User: The target is a PAS domain-containing protein from Deferribacterales.

Target sequence: MIGIGFDKLDELTDGVFYVDNKRRILFWNRGAEEITGYLKSECVGKMCFDDLLRHADHCGKELCRTDCPMQKTLKDGKPRELDAFLLNKRGERLPCTVSIKPLYDSTGAIRGATENFSLR

Starting antibody Fv: VH: EVQLVESGGGLVQPGGSLRLSCATSGFTYYVFFPSWVRQAPGKGLVWIGEVDQDDTNKNYTPSLKDQFTISRDNAKNTLYLQMNSLRAEDTAVYYCTRLEFEFLFIILEHGEYWGQGTLVTVSS VL: DIQMTQSPSSLSASVGDRVTITCRASQDIDNNVNWYQQKPGKAPKLLIYYAKHLESGVPSRFSGSGSGTDFTFTISSLQPEDIATYYCQQDWGLYDTFGQGTKLEIK

A model of the two together, with the target as the first chain:
Amino acid sequence: MIGIGFDKLDELTDGVFYVDNKRRILFWNRGAEEITGYLKSECVGKMCFDDLLRHADHCGKELCRTDCPMQKTLKDGKPRELDAFLLNKRGERLPCTVSIKPLYDSTGAIRGATENFSLR
Amino acid sequence: EVQLVESGGGLVQPGGSLRLSCATSGFTYYVFFPSWVRQAPGKGLVWIGEVDQDDTNKNYTPSLKDQFTISRDNAKNTLYLQMNSLRAEDTAVYYCTRLEFEFLFIILEHGEYWGQGTLVTVSS
Amino acid sequence: DIQMTQSPSSLSASVGDRVTITCRASQDIDNNVNWYQQKPGKAPKLLIYYAKHLESGVPSRFSGSGSGTDFTFTISSLQPEDIATYYCQQDWGLYDTFGQGTKLEIK
């Protein structure tokens, strides 16, 4: 049963990753590997706030340090879309559009969130 | 059925070392995170640390990280806790735990499993 | 280093009573608190996650609330099988910490 949708996620050019409620990365698709240069094995198990992508706004303010959109969605279940700059493995800031959505368990409770990101 | 069985506990002298094992068996979700937690007799729970399923990303309680090392043997489906320079305060029941996740589109299911614990006694 | 201060350390109540246990974090940890039950001689069992969500299979008499630094765990009507020690646990940072526990006994 588990993993039926993973092949479709790896067909996307967008980067996609999943986190649990402690913002630990559970899944990292091929698009995310290609955009960021980080392999799945480097990311799964890592906290997304632990100096991985370092999301920033157009002024360079790091969003994960002050007002993490991922944590907000985990708390209230509201989807979020924003423009951000993501840091790739080579240290380059990439302009991206970021979309964050909640993940639910079978009872309807929030168990995590997913982030889609695409190059602008 | 997922089962976690700790072993390797026993009596050890102060300053000694001991390696605990946690054998896992049963169905595995796609993603899992094993960890160790201890509980001194009559005391509360103390989180020791965790590792990812590939033995790559590890986190520890800072006061314990110089003394304890968590590792996995993927071929044996076994989690280890290496304990060094043991003191009387390290006397505890040591539990292994395992957090698992299963995905289907926007559905994220979770399972949390605990072993029954193994007692470590540090005494002269 | 996030400390979780749990209160009270022990509690006696009668069957049918409403039971409340509190937990205070040493810093803002948003909703990243979990609540565990440990019966004598057994491993801990997760009851509540992310401050307020009920783990699958957990009776609805258990609930959690709070955000930031102050969190509350409630049993709405105490049952005999609820004799246990209860722990809060934070998972905000890179490592987890537990409160010191609350031992619950039936009068």

Model: All structures and binding effects here are predicted by computation, not measured.

User: Numbering each chain sequentially, what happens with heavy-chain (HC) p.Phe33Trp and p.Leu108Ile?

Model: Predicted affinity decreases sharply, so the starting Fv remains the working design. HC Phe33, in CDR-H1, originally rests against target Arg24, Leu26 and Gly45. HC Leu108, in CDR-H3, contacts target Leu26, Leu103 and Arg111, and its backbone hydrogen-bonds to that of target Tyr104. The mutant cannot be placed reliably, leaving its contacts unknown.

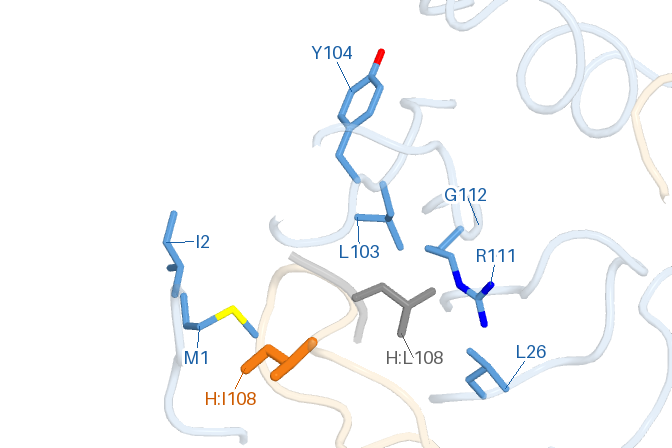
HC p.Leu108Ile (old side chain gray, new orange) with target Leu26, Leu103, Tyr104 and Arg111 (blue). In every panel, a dashed line is a polar contact in that particular model; only those that persist from model to model count as bonds in the text.

User: What about HC p.Phe103Leu and p.Phe105Leu, in CDR-H3?

Model: The pair is predicted to be tolerated, without gain, and is not kept. HC Leu103 still touches target Phe6, Tyr18 and Leu26, and HC Leu105 retains the backbone hydrogen bond to target Tyr18. Neither aromatic ring seems essential.

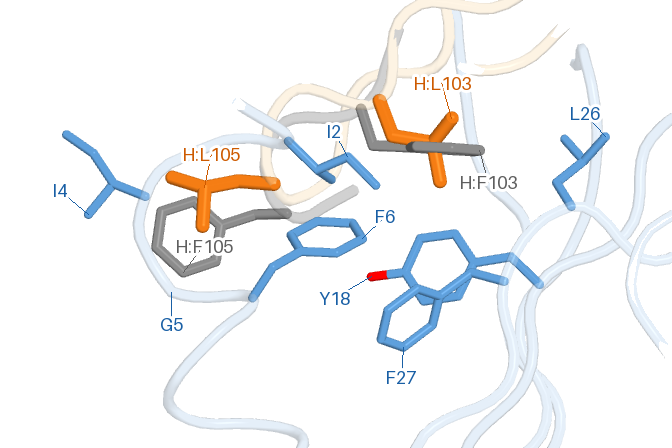
HC p.Phe103Leu and p.Phe105Leu with target Phe6, Tyr18 and Leu26.

User: And HC p.Leu108Ile and p.His110Glu with light-chain (LC) p.Asn31Lys and p.Trp92Tyr?

Model: This is a far poorer predicted binder, with no dependable pose, and is dropped. Originally, HC His110 hydrogen-bonds to target Arg111, LC Asn31 touches target Lys75, and LC Trp92 lies against target Arg23 and Gln71. Lysine beside lysine could be repulsive, but the mutations' effects cannot be separated.

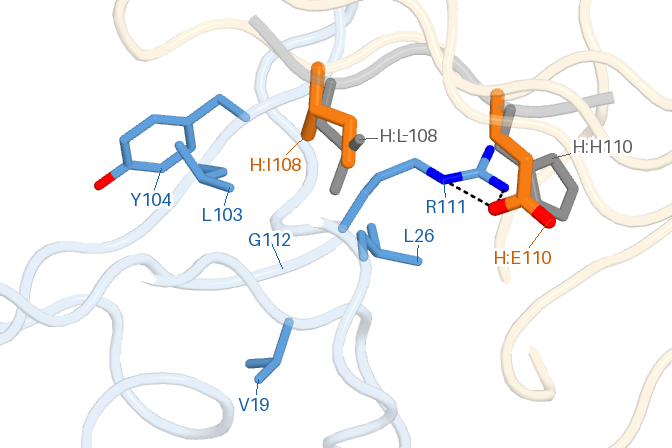
HC p.Leu108Ile and p.His110Glu with target Leu26, Leu103 and Arg111.

User: How does HC p.Phe33Leu fare with LC p.Tyr50Trp?

Model: The modelled interaction gets much weaker, so the working design stands. LC Tyr50, in CDR-L2, contacts target Asn21, Leu74 and Lys75 and hydrogen-bonds to target Gln71. Tryptophan adds bulk and lacks the hydroxyl, while HC position 33 loses its ring. Either might matter, but the mutant's placement is uncertain.

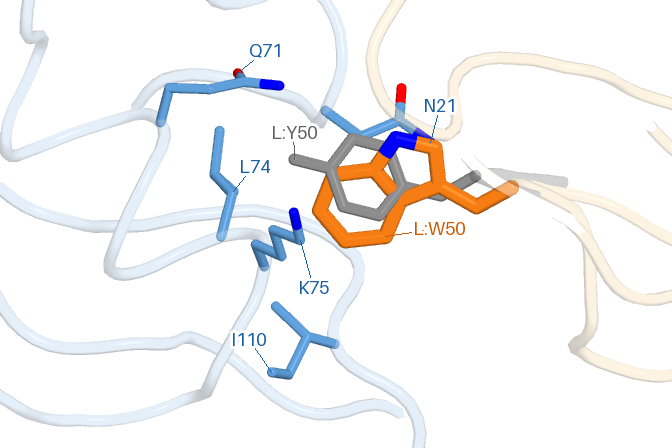
LC p.Tyr50Trp with target Asn21, Gln71, Leu74 and Lys75.

User: What of HC p.Tyr30Arg, p.Ile107Pro and p.Leu108Trp with LC p.Leu94Tyr?

Model: The combination is predicted to be severely damaging and is discarded. HC position 30 keeps target Phe6 but loses Ile2, and HC position 107 trades target Asp105 for Ser106. HC Trp108 retains leucine's contacts, and LC Tyr94 adds a hydrogen bond to target Asp50. Losses elsewhere, including HC Glu50's salt bridge to target Lys22, may contribute, but the contacts hardly explain so large a drop.

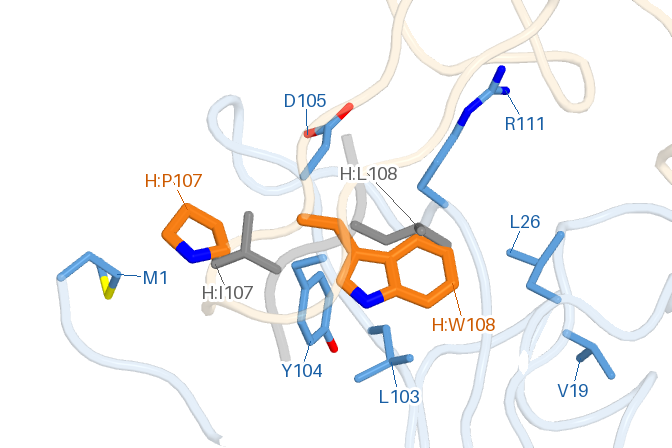
HC p.Leu108Trp and p.Ile107Pro with target Leu26, Asp105 and Arg111.

User: What follows from LC p.Asn32Asp and p.Asp91Val?

Model: They are expected to reduce affinity, and neither is kept. LC position 32, in CDR-L1, loses its hydrogen bonds to target Gln71 and the Asn21 backbone, perhaps because aspartate's side chain cannot donate them. LC position 91 nearly loses touch with target Lys22, and the antibody shifts.

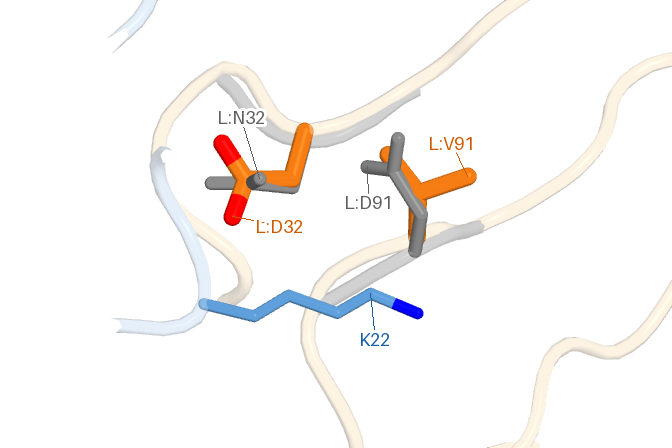
LC p.Asn32Asp and p.Asp91Val with target Lys22, the old binder overlaid on the new pose.

User: And LC p.Asp30Leu with p.Tyr50Leu?

Model: Predicted affinity is about unchanged, and the working design stays. Both positions lose hydrogen bonds to target Gln71, and LC Asp30's salt bridge to target Lys75 disappears. New contacts, including LC Leu50 against target Arg111, may compensate.

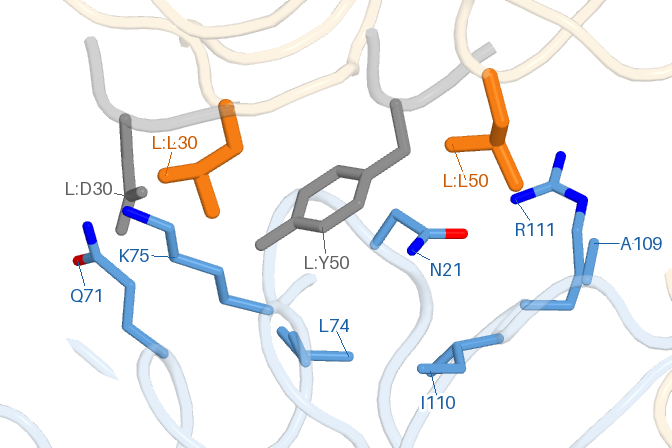
LC p.Tyr50Leu and p.Asp30Leu with target Gln71, Lys75 and Arg111.

User: How about HC p.Tyr30Val, p.Glu50Tyr and p.Ile107Thr with LC p.His53Phe?

Model: Predicted affinity decreases greatly, and the mutant is set aside. Tyrosine cannot reproduce HC Glu50's salt bridges to target Lys22 and Arg24, which is one possible cause. The other positions originally touch target Ile2, Phe6, Asp105 and Ala109, and no trustworthy pose shows what replaces those contacts.

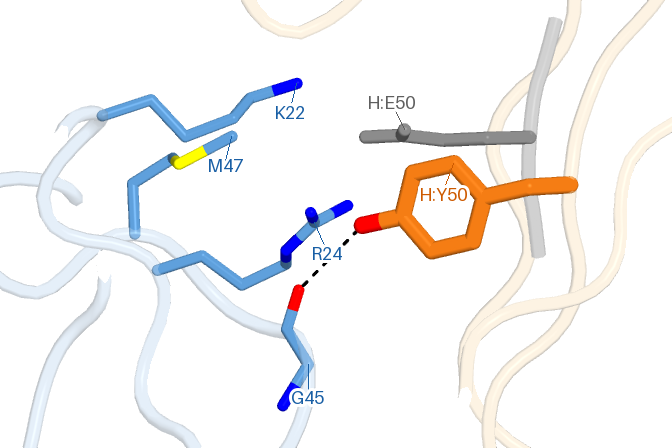
HC p.Glu50Tyr with target Lys22 and Arg24.

User: What do HC p.Asp52Asn, p.Asn57Val and p.Phe103Leu do with LC p.Leu94Arg?

Model: This mutant is a better predicted binder and becomes the working design. In CDR-H2, HC Asn52 takes over Asn57's hydrogen bond to the target Val44 backbone, plausibly because its amide is a donor, while HC Val57 preserves contact with target Gly45 and Lys46. HC Leu103 stays against target Phe6 and Tyr18. LC Arg94 exchanges packing around target Met47 and Phe49 for a salt bridge to target Asp50. No mutation can be credited alone.

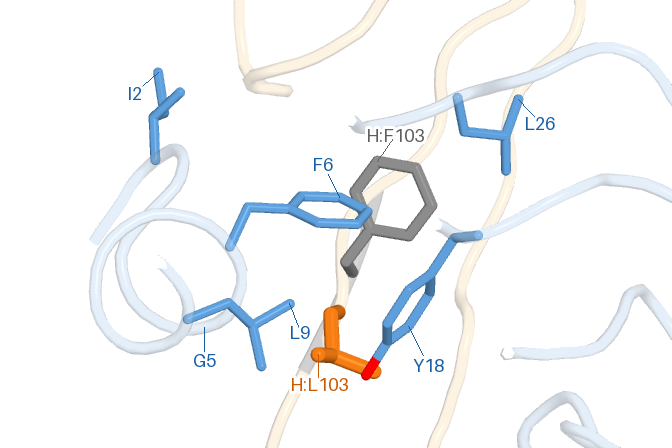
HC p.Phe103Leu with target Gly5, Phe6 and Tyr18.

User: From there, what about HC p.Phe27Met and LC p.Asn32Tyr?

Model: The modelled interaction gets weaker, so both are left out. HC position 27 has no stable target contact either way. LC Tyr32 keeps the hydrogen bond to the target Asn21 backbone and adds packing there. Lost HC contacts with target Gly3 and Gly5 suggest an indirect cost.

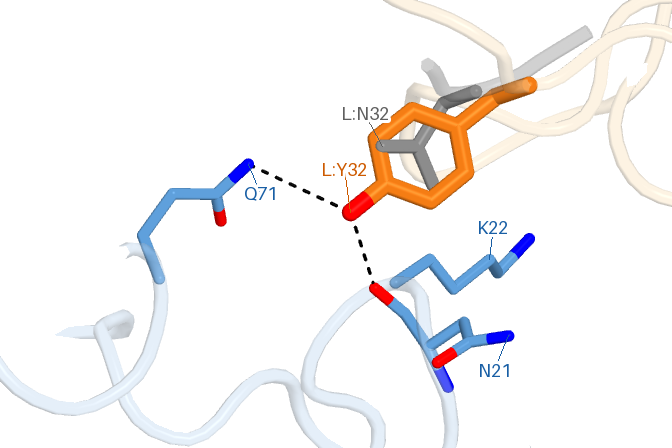
LC p.Asn32Tyr with target Asn21, Lys22 and Gln71.

User: And HC p.Tyr30Leu, p.Glu102Leu and p.Leu103Tyr with LC p.Asp91Pro?

Model: These are expected to reduce affinity drastically and are not adopted. In the working design, HC Tyr30 hydrogen-bonds to target Asp7, and HC Glu102 to the target Gly3 backbone. Leucine side chains can do neither, and proline might distort CDR-L3 beside target Lys22, but the pose is too uncertain to tell.

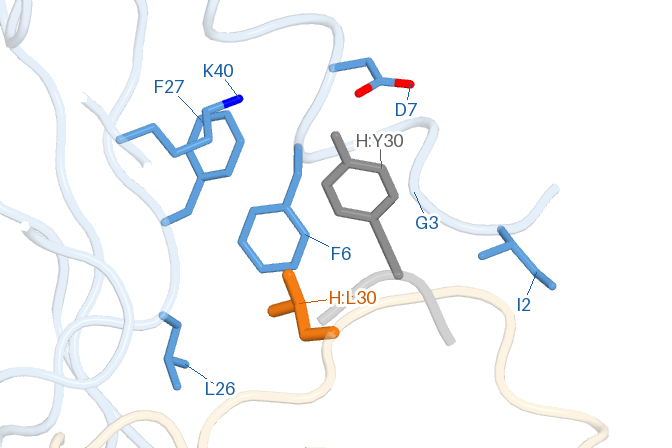
HC p.Tyr30Leu, overlaid on the earlier pose, with target Ile2, Phe6 and Asp7.

User: What happens with LC p.Gly93Ser and p.Arg94Ser?

Model: Predicted affinity increases, and both CDR-L3 mutations join the working design. LC position 93 still only grazes the target, while LC Ser94 gives up the salt bridge to target Asp50 and touches target Met47. Elsewhere, HC Asn59 gains a hydrogen bond to the target Gly45 backbone, so the benefit may come from small adjustments across the interface.

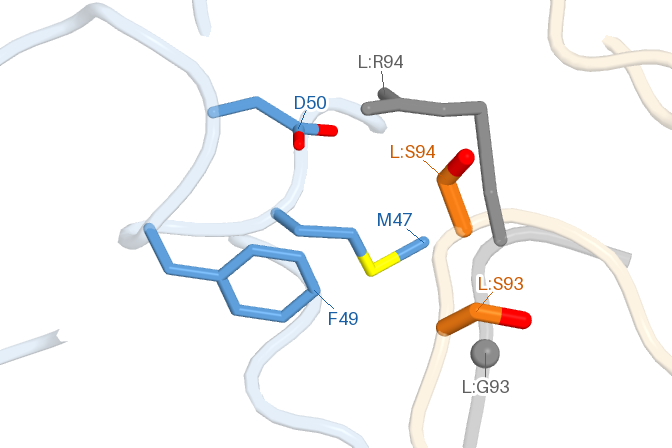
LC p.Arg94Ser and p.Gly93Ser with target Met47, Phe49 and Asp50.

User: How about HC p.Leu104Ser with LC p.Trp92Tyr?

Model: The modelled interaction is about as strong as before, and neither is retained. HC position 104 gains a backbone hydrogen bond to target Tyr18, possibly offsetting the smaller LC Tyr92, which loses most of tryptophan's contact with target Arg23 and Gln71.

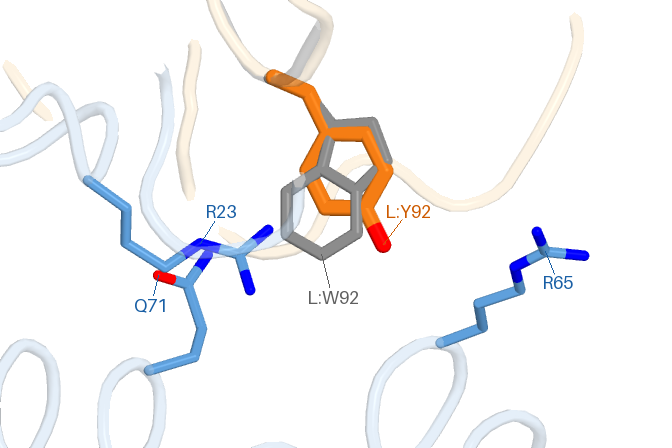
LC p.Trp92Tyr with target Arg23, Arg65 and Gln71.

User: And HC p.Tyr29Leu with p.Leu108Ile?

Model: The pair is predicted to be highly damaging and is rejected. HC position 29 makes no lasting target contact before or after. HC Ile108 loses all of leucine's contacts, including the backbone pairing with target Tyr104, and the antibody moves. Branching close to the backbone may fit poorly here.

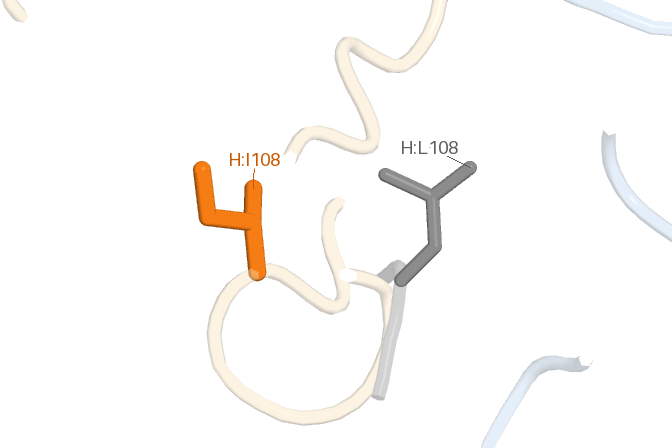
HC p.Leu108Ile, the old binder overlaid on the new pose, with no target residue near enough to draw.

User: Which design is best overall?

Model: The best predicted binder carries HC p.Asp52Asn, p.Asn57Val and p.Phe103Leu, plus LC p.Gly93Ser and p.Leu94Ser.

Its sequence: VH: EVQLVESGGGLVQPGGSLRLSCATSGFTYYVFFPSWVRQAPGKGLVWIGEVNQDDTVKNYTPSLKDQFTISRDNAKNTLYLQMNSLRAEDTAVYYCTRLEFELLFIILEHGEYWGQGTLVTVSS VL: DIQMTQSPSSLSASVGDRVTITCRASQDIDNNVNWYQQKPGKAPKLLIYYAKHLESGVPSRFSGSGSGTDFTFTISSLQPEDIATYYCQQDWSSYDTFGQGTKLEIK

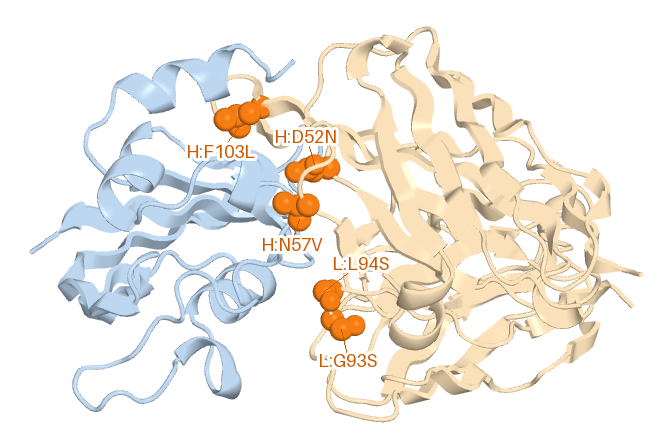
The final complex, target pale blue and binder pale orange, with mutated side chains as orange spheres.

User: What does this target want from a binder?

Model: The predictions favor hydrophobic side chains around target Leu26, from HC Val31, Phe33, Phe101 and Leu108. Acidic HC Glu50, LC Asp96 and LC Glu55 meet target Arg24, Lys22 and Arg111, respectively, and the amides of HC Asn52 and LC Asn32 hydrogen-bond to the target backbone. Leucine suffices at HC position 103, as does serine at LC position 94.

The predictions argue against replacing HC Leu108 with isoleucine or tryptophan, HC Phe33 with tryptophan or leucine, or LC Asn32 with aspartate or tyrosine. Each of these mutations appears only alongside others, so its individual cost remains an inference.